# Side-chain swaps in a minibinder against a Psychrobacillus HEAT repeat-containing protein

Target, the Psychrobacillus HEAT repeat-containing protein: MGNNTIKTELPENYEELKKAANRTASWKSRYDAVVELGKYNHSQVKDILRTRLANDPVYKVQEAAFQSLLDFGEEAQLPKRKKFELVKGANKVFVRVKKSLPKDHTFEEFLTKLKRMRIDVYDTYEGDKGDEFKTWLENEWSNLK

Starting binder: QYLEDEELQSLGFSIFNVVAERFLENGGGEKDLKKIAEEEFEKFGMGPEEFDYEYARAFLEKELKNAGPEDRKEIKIVLKALDILEKKAKAAQ

Here is the predicted structure of the unmutated complex.
């Protein structure tokens, strides 16, 4: 009776996966690492998965960690999806970026500057909003003082 | 490679902006600023050696000349943190 889809040892590239799972500025890196870690039912891997499940600002990463823990037979609850303030102080960041630009700047200049100054905020909201990110961000930008 | 360099600089700027925000909230001296900077580089997953300090300093000095009162305090903290981390990064080589 074999179970050849989930291993119990630490992956050979554990340190690379651990680093990728904790990359603050790339939800895709965290997501991909969480999916790969989900192949290894090991106590150190489960610690990483529980941290991502509890704390990740991007719901897709939380869902991936949740599924991996369920695949291991672990008890887990998927938190409710946050709809407000995915990054603490994000509006202050948007205001700061706007104030750093000429008064007649364009949305594209705002978008570029935001990515340059706070890629972690950019990445988090891109991950959460998906295809609607730029439309959503342009609306936020138009309402800033 | 060119895009990779731009992404590394954006990541570094993000780290230093978080460092400045955290330092202003907690207060303290140079030792506290160094500790915060080291912690945030580790959290973001970037090696301090990967950041272009000369470019960043030049950019921020220009920003400082044109900055409003509300931004000057933060920019000065970032410039101090750059000096601390650059010195540490060079000593490790």
């Amino acid at each position: 009776m074999g179970n050849n889809t989930i291993k119990t040892e630490l992956p050979e590239n554990y340190e690379e996966l651990k680093k990728a799972a904790n990359r603050t500025a790339s939800w895709k890196s965290r997501y991909d690492a969480v999916v790969e870690l989900g192949k290894y039912n090991h106590s150190q891997v489960k610690d990483i998965l529980r941290t991502r499940l509890a704390n990740d600002p991007v719901y897709k990463v939380q869902e991936a960690a949740f599924q991996s823990l369920l695949d291991f037979g672990e008890e887990a609850q998927l938190p409710k999806r946050k709809k407000f303030e995915l990054v603490k102080g994000a509006n202050k960041v948007f205001v700061r970026v706007k104030k750093s630009l000429p008064k007649d700047h364009t949305f594209e200049e705002f978008l570029t500057k935001l990515k340059r100054m706070r890629i972690d905020v950019y990445d988090t909201y891109e991950g959460d909003k998906g295809d609607e990110f730029k439309t959503w961000l342009e609306n936020e930008w138009s309402n800033l003082k | 490679q060119y895009l990779e360099d731009e992404e590394l600089q954006s990541l570094g700027f993000s780290i230093f902006n978080v460092v400045a925000e955290r330092f202003l909230e907690n207060g303290g001296g140079e030792k506290d600023l160094k500790k915060i900077a080291e912690e945030e580089f580790e959290k973001f997953g970037m090696g301090p050696e990967e950041f272009d300090y000369e470019y960043a300093r030049a950019f921020l000095e220009k920003e400082l000349k044109n900055a409003g009162p509300e931004d000057r305090k933060e920019i000065k903290i970032v410039l101090k943190a750059l000096d601390i981390l650059e010195k540490k990064a060079k000593a490790a080589q």

All structures and binding changes here were predicted by computer for each variant, not measured.

## S10E/F13N

S10E/F13N was flagged as probably looser in predicted binding than the starting design, which remained the parent sequence. On binder helix 1, S10 had rested against target R116 and I119, while F13 grazed target R116 and M117. The mutant could not be placed reliably, leaving each swap's share of the loss unclear.

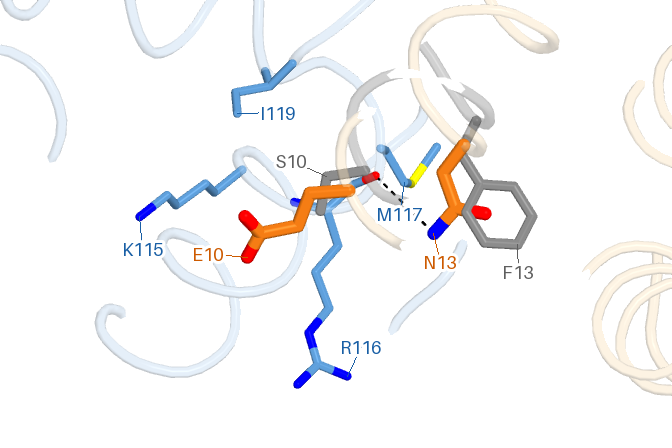
S10E/F13N beside target K115, R116, M117 and I119, with old side chains gray, new ones orange and target residues blue. Only one of the repeated predictions is pictured each time, with dashes for its possible hydrogen bonds; only those that persist from model to model count as bonds in the text.

## S14E/E70S

When S14E/E70S was introduced, predicted binding declined sharply. Binder S14, on helix 1, had hydrogen-bonded to the target backbone at M117 and I119, whereas E70 on helix 4 only brushed target K99. No dependable pose emerged, perhaps because glutamate was too long for that spot and lacked serine's hydrogen-bond donor.

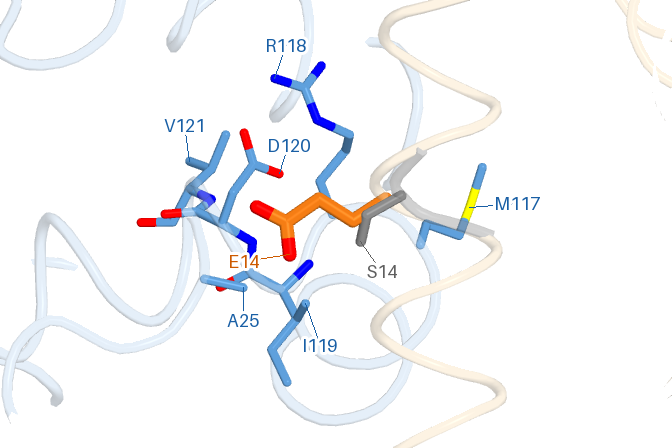
S14E, overlaid on the parent pose, among target M117, R118, I119 and D120.

## S14N/E21D/F44L

In this binder, S14N/E21D/F44L greatly reduced predicted binding and left the pose uncertain. Besides removing the binder's S14 hydroxyl, it shortened E21, which had formed salt bridges with target R96 and R118, and removed the helix 2 ring that lay against target T24 and D120. Any of these could have been responsible.

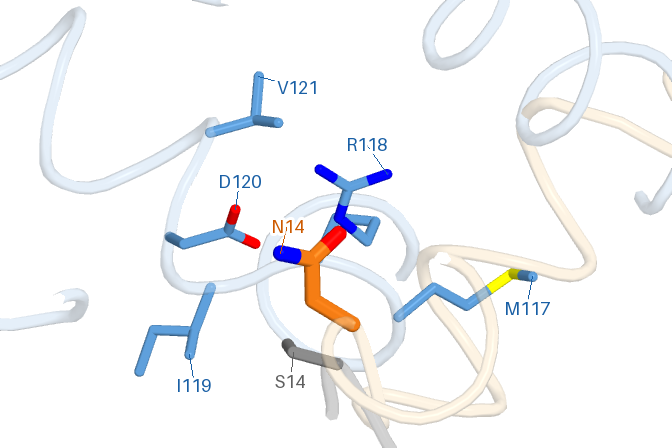
S14N, overlaid on the parent pose, near target M117, R118 and I119.

## S10N/L11E

S10N/L11E seemed to help predicted binding a great deal, and the mutant became the parent sequence. Binder N10 lay against target K115 and R116, where serine had met R116 and I119. Binder L11 had only skimmed target A25 and I119, but E11 settled against A25 and formed a salt bridge with target R23. That charge pair was a plausible source of the gain, although neither swap was tested alone.

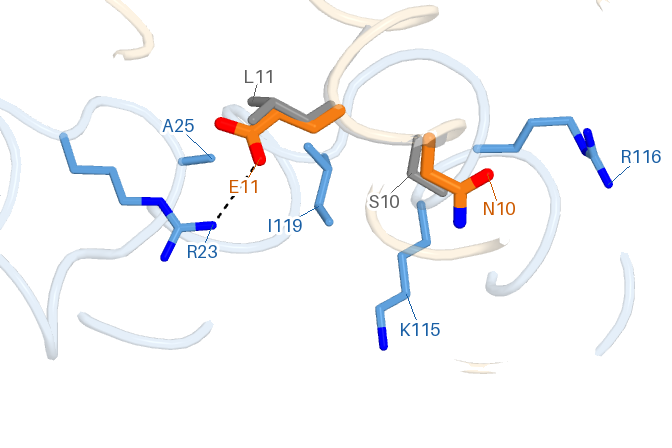
S10N/L11E with target R23, A25, K115, R116 and I119.

## Y55W

Y55W was predicted to bind far more loosely than the parent sequence. The tyrosine on binder helix 3 had lightly touched target R116, and tryptophan made no lasting contact. Binder N10 also lost target K115, and binder S14 lost its hydrogen bonds to the target backbone at M117 and I119, suggesting that the larger ring disturbed the seating of helix 1.

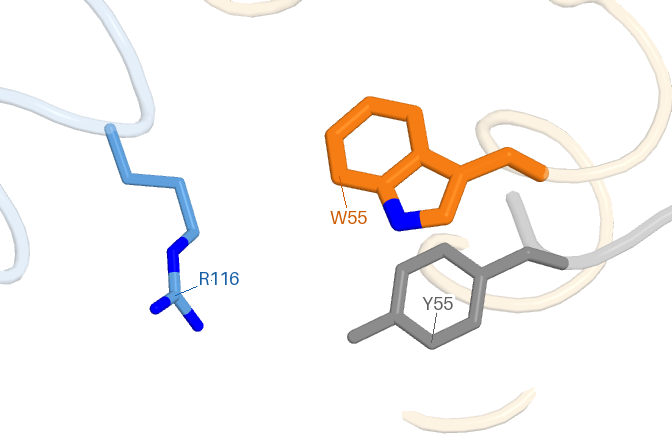
Y55W beside target R116.

## N10H/E21K

With N10H/E21K in the parent sequence, modelled binding fell steeply and no reliable pose remained. Binder N10 had contacted target K115 and R116, and binder E21 had paired with target R118. Lysine would be expected to repel that arginine, though the histidine may also have contributed.

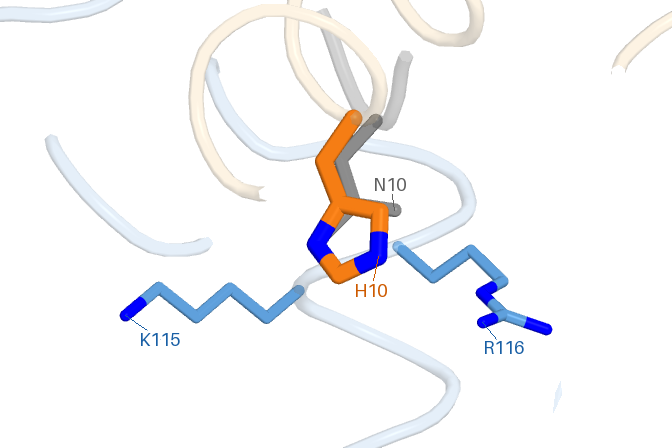
N10H beside target K115 and R116.

## S14T

S14T boosted predicted binding and was carried forward. Threonine kept the hydrogen bonds to the target backbone at M117 and I119, dropped the one to R118, and nestled against D120 as well as R118. Binder N10 lost contact with target K115. The added methyl group probably improved the fit while preserving the hydroxyl.

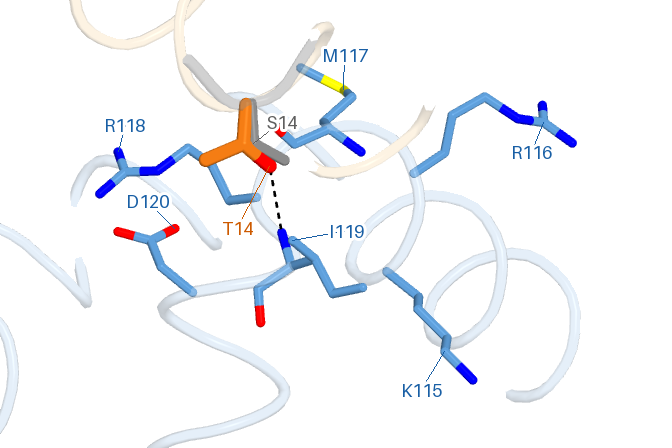
S14T against the target stretch from K115 to D120.

## E11Y/V18Y

E11Y/V18Y appeared to hurt predicted binding badly. It removed the binder carboxylate that paired with target R23 and put a large ring where binder V18, on helix 1, had met target R118. Lost charge and crowding were both plausible causes, but the pose was too uncertain to separate them.

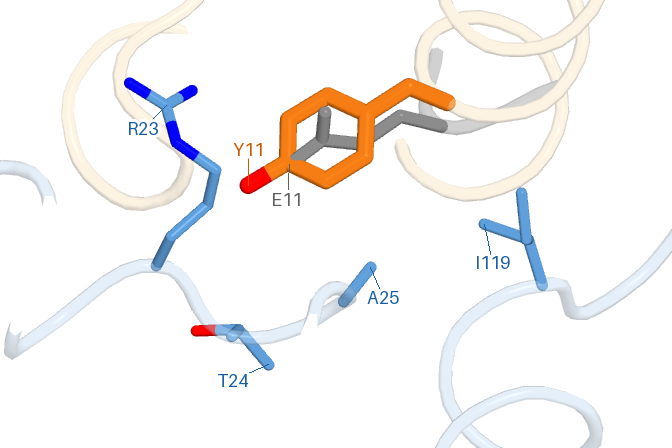
E11Y near target R23, T24, A25 and I119.

## E63K/D71Y

The prediction flagged E63K/D71Y as probably much looser than the parent sequence. Binder E63, on helix 3, had formed a salt bridge with target K113, while D71 on helix 4 hardly reached target K99 and S100. The mutant had no trustworthy pose, but the charge reversal seemed the likelier cause.

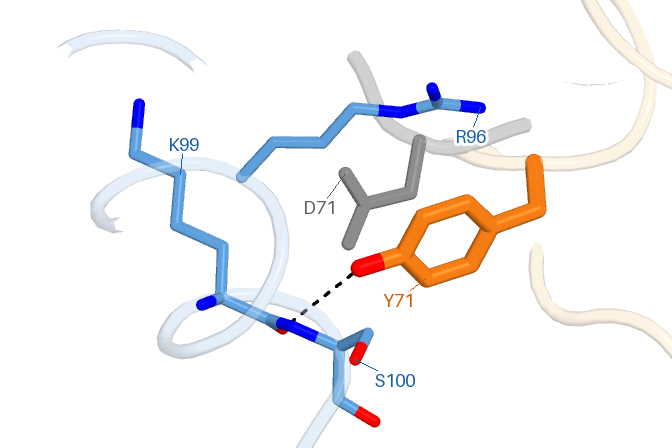
D71Y near target R96, K99 and S100.

## Y55W/F59Y

When Y55W/F59Y was introduced, predicted binding improved, and both swaps joined the parent sequence. Binder Y55 had made no stable contact, whereas W55 grazed target R116. Binder Y59 leaned on that arginine as phenylalanine had, and binder N10 gained a hydrogen bond to it. Y55W alone had been costly, so its effect apparently depended on F59Y, the intervening S14T, or both.

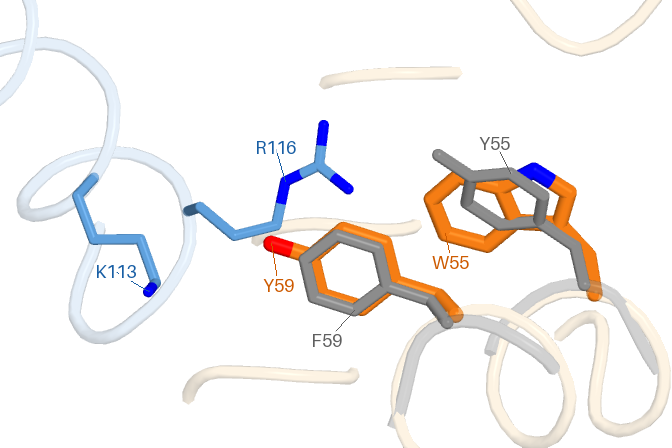
Y55W/F59Y with target K113 and R116.

## N10E/Y59W/E74D

In this binder, N10E/Y59W/E74D cut predicted binding severely, leaving no credible pose. Binder N10 had hydrogen-bonded to target R116, binder Y59 had lain against it, and E74 on helix 4 had formed a salt bridge with target R96. The shorter aspartate may have struggled to reach, but all three swaps altered existing contacts.

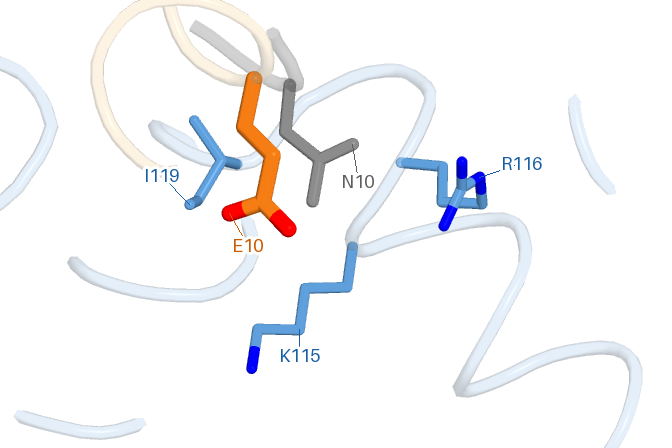
N10E beside target K115, R116 and I119.

## E7L/Y59W

E7L/Y59W seemed very harmful to predicted binding. On binder helix 1, E7 had only brushed target I119, while leucine sat against both I119 and R23 of the target. Binder W59 still contacted target R116. These contacts did not explain the loss.

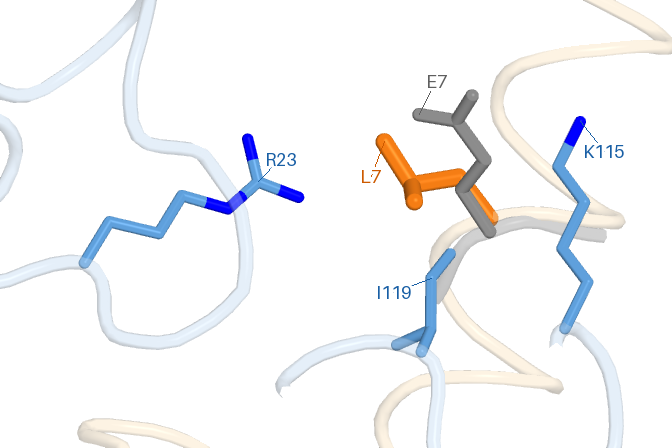
E7L near target R23, K115 and I119.

## N10W/N17Y

N10W/N17Y was expected to bind much more weakly than the parent sequence. Both helix 1 asparagines had made hydrogen bonds, N10 to target R116 and N17 to the backbone of target M117. The mutant could not be positioned with confidence, possibly because two bulky rings kept the helix from approaching closely.

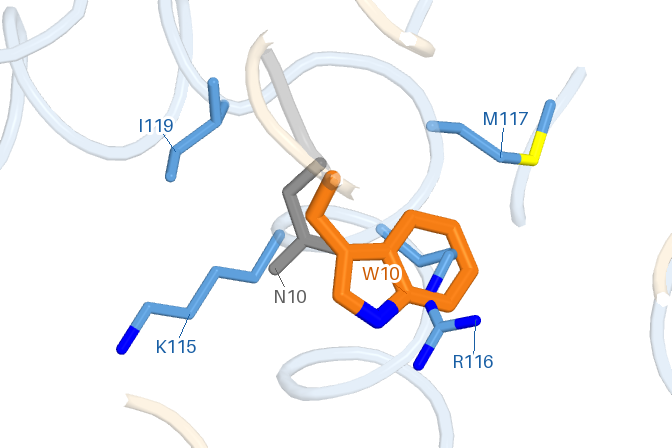
N10W, overlaid on the parent pose, with target K115, R116, M117 and I119.

## N17W/E70W

Once N17W/E70W was added to the parent sequence, computed binding declined. Binder W17 rested on target M117 but lacked asparagine's hydrogen bond to its backbone. Binder position 70 made no persistent contact before or after, so the lost bond was the likelier explanation.

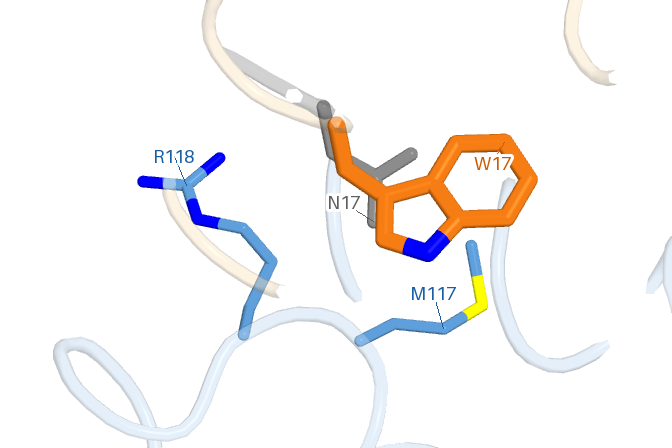
N17W beside target M117 and R118.

## N10Q/F13E/Y59K

N10Q/F13E/Y59K strongly reduced modelled binding and gave no settled pose. All three original binder residues had touched target R116. Removing two rings from around that arginine and placing a lysine nearby may have dismantled its binding site.

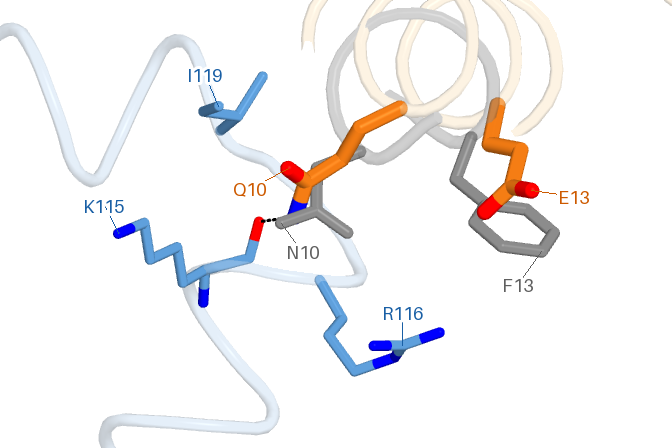
N10Q/F13E with target K115, R116 and I119.

## E4Q/F13I/F51M

E4Q/F13I/F51M appeared to help predicted binding and became the parent sequence. Binder I13 lay against target R116, as phenylalanine had, while binder loop positions 4 and 51 had no consistent target contact in either form. Isoleucine may have fitted better, but the contacts did not show why the trio helped.

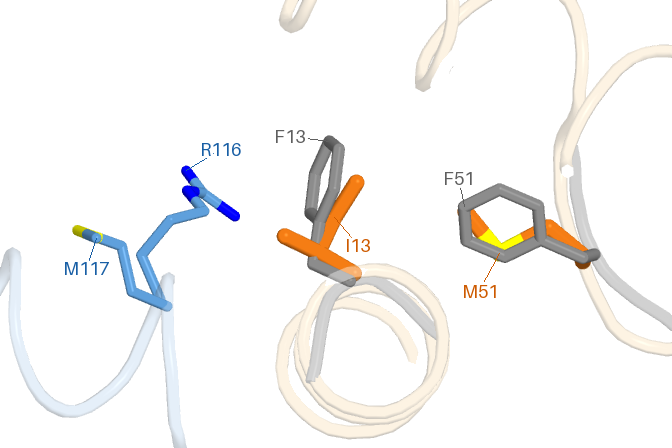
F13I/F51M with target R116 and M117.

## E11Y/V18W/G45D

E11Y/V18W/G45D was flagged as a probable drop in predicted affinity. Binder Y11 touched target A25 and I119 but lost the salt bridge to R23. Binder position 18 shifted from target R118 to T24, and loop position 45 traded a backbone hydrogen bond to target R23 for contact with K19. Binder F44 and E74 also lost their packing against target D120 and R96, respectively. Giving up both links to target R23 may have outweighed the new contacts.

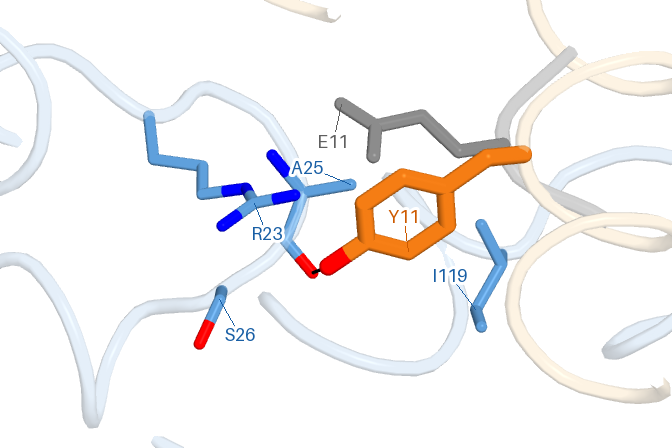
E11Y among target R23, A25, S26 and I119.

## E40Q

When E40Q was introduced, predicted binding held about steady, and the swap was not kept. Neither side chain at this position on binder helix 2 engaged the target consistently, which probably explained why the charge mattered little.

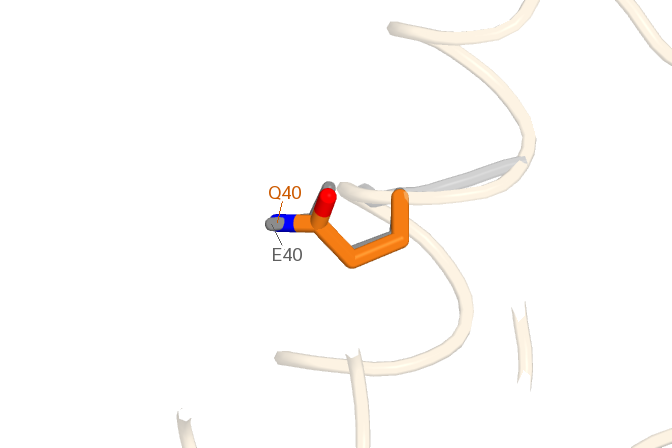
E40Q, with no target residue near enough to be drawn.

## E6Y

In this binder, E6Y did not appreciably alter predicted binding, and the parent sequence was retained. Glutamate on helix 1 had grazed target R116, and tyrosine made only glancing contact with target T112 and R116, consistent with a position at the rim.

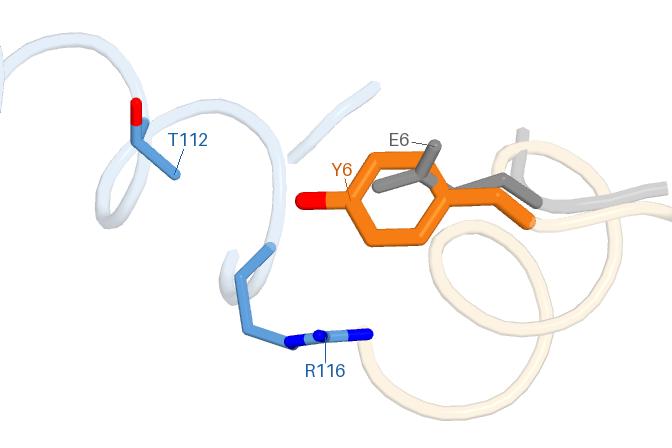
E6Y near target T112 and R116.

## E4Q/S10N/L11E/F13I/S14T/F51M/Y55W/F59Y

The best design carried these eight swaps, had a confidently modelled interface and was predicted to bind far better than the start.

Final binder: QYLQDEELQNEGITIFNVVAERFLENGGGEKDLKKIAEEEFEKFGMGPEEMDYEWARAYLEKELKNAGPEDRKEIKIVLKALDILEKKAKAAQ

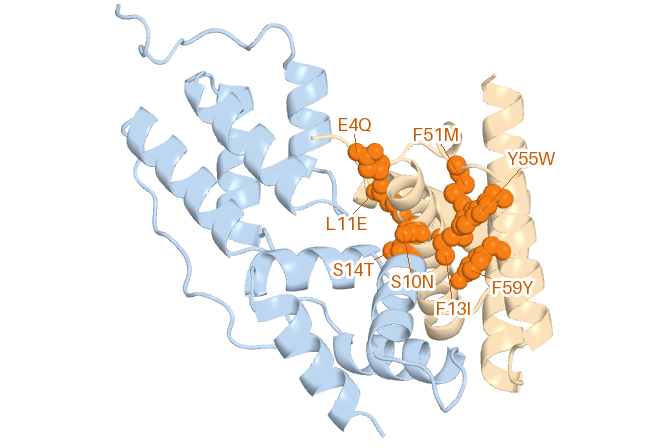
The whole final complex, with the target pale blue, the binder pale orange and side chains that differ from the start as orange spheres.

The predictions favored a binder helix lying along target K115 to D120, with compact polar side chains supplying hydrogen bonds: threonine at binder position 14 and asparagine at 10 and 17. S14T was the only gain traced to a single swap. Binder I13, W55 and Y59 packed around target R116, and binder V18 met target R118. Binder F44 lay against target T24 and D120, while the backbone of binder residues 43 to 45 held target R23 and T24.

This basic target surface also favored glutamates, with binder E7, E11, E21, E63 and E74 pairing with target K115, R23, R118, K113 and R96, respectively. Although most evidence came from combined swaps, the predictions argued against removing, shortening or reversing those charges. They also disfavored side chains larger than asparagine at binder position 10, glutamate or asparagine at 14, large rings at 17 and 18, tryptophan or lysine at 59, and Y55W on its own.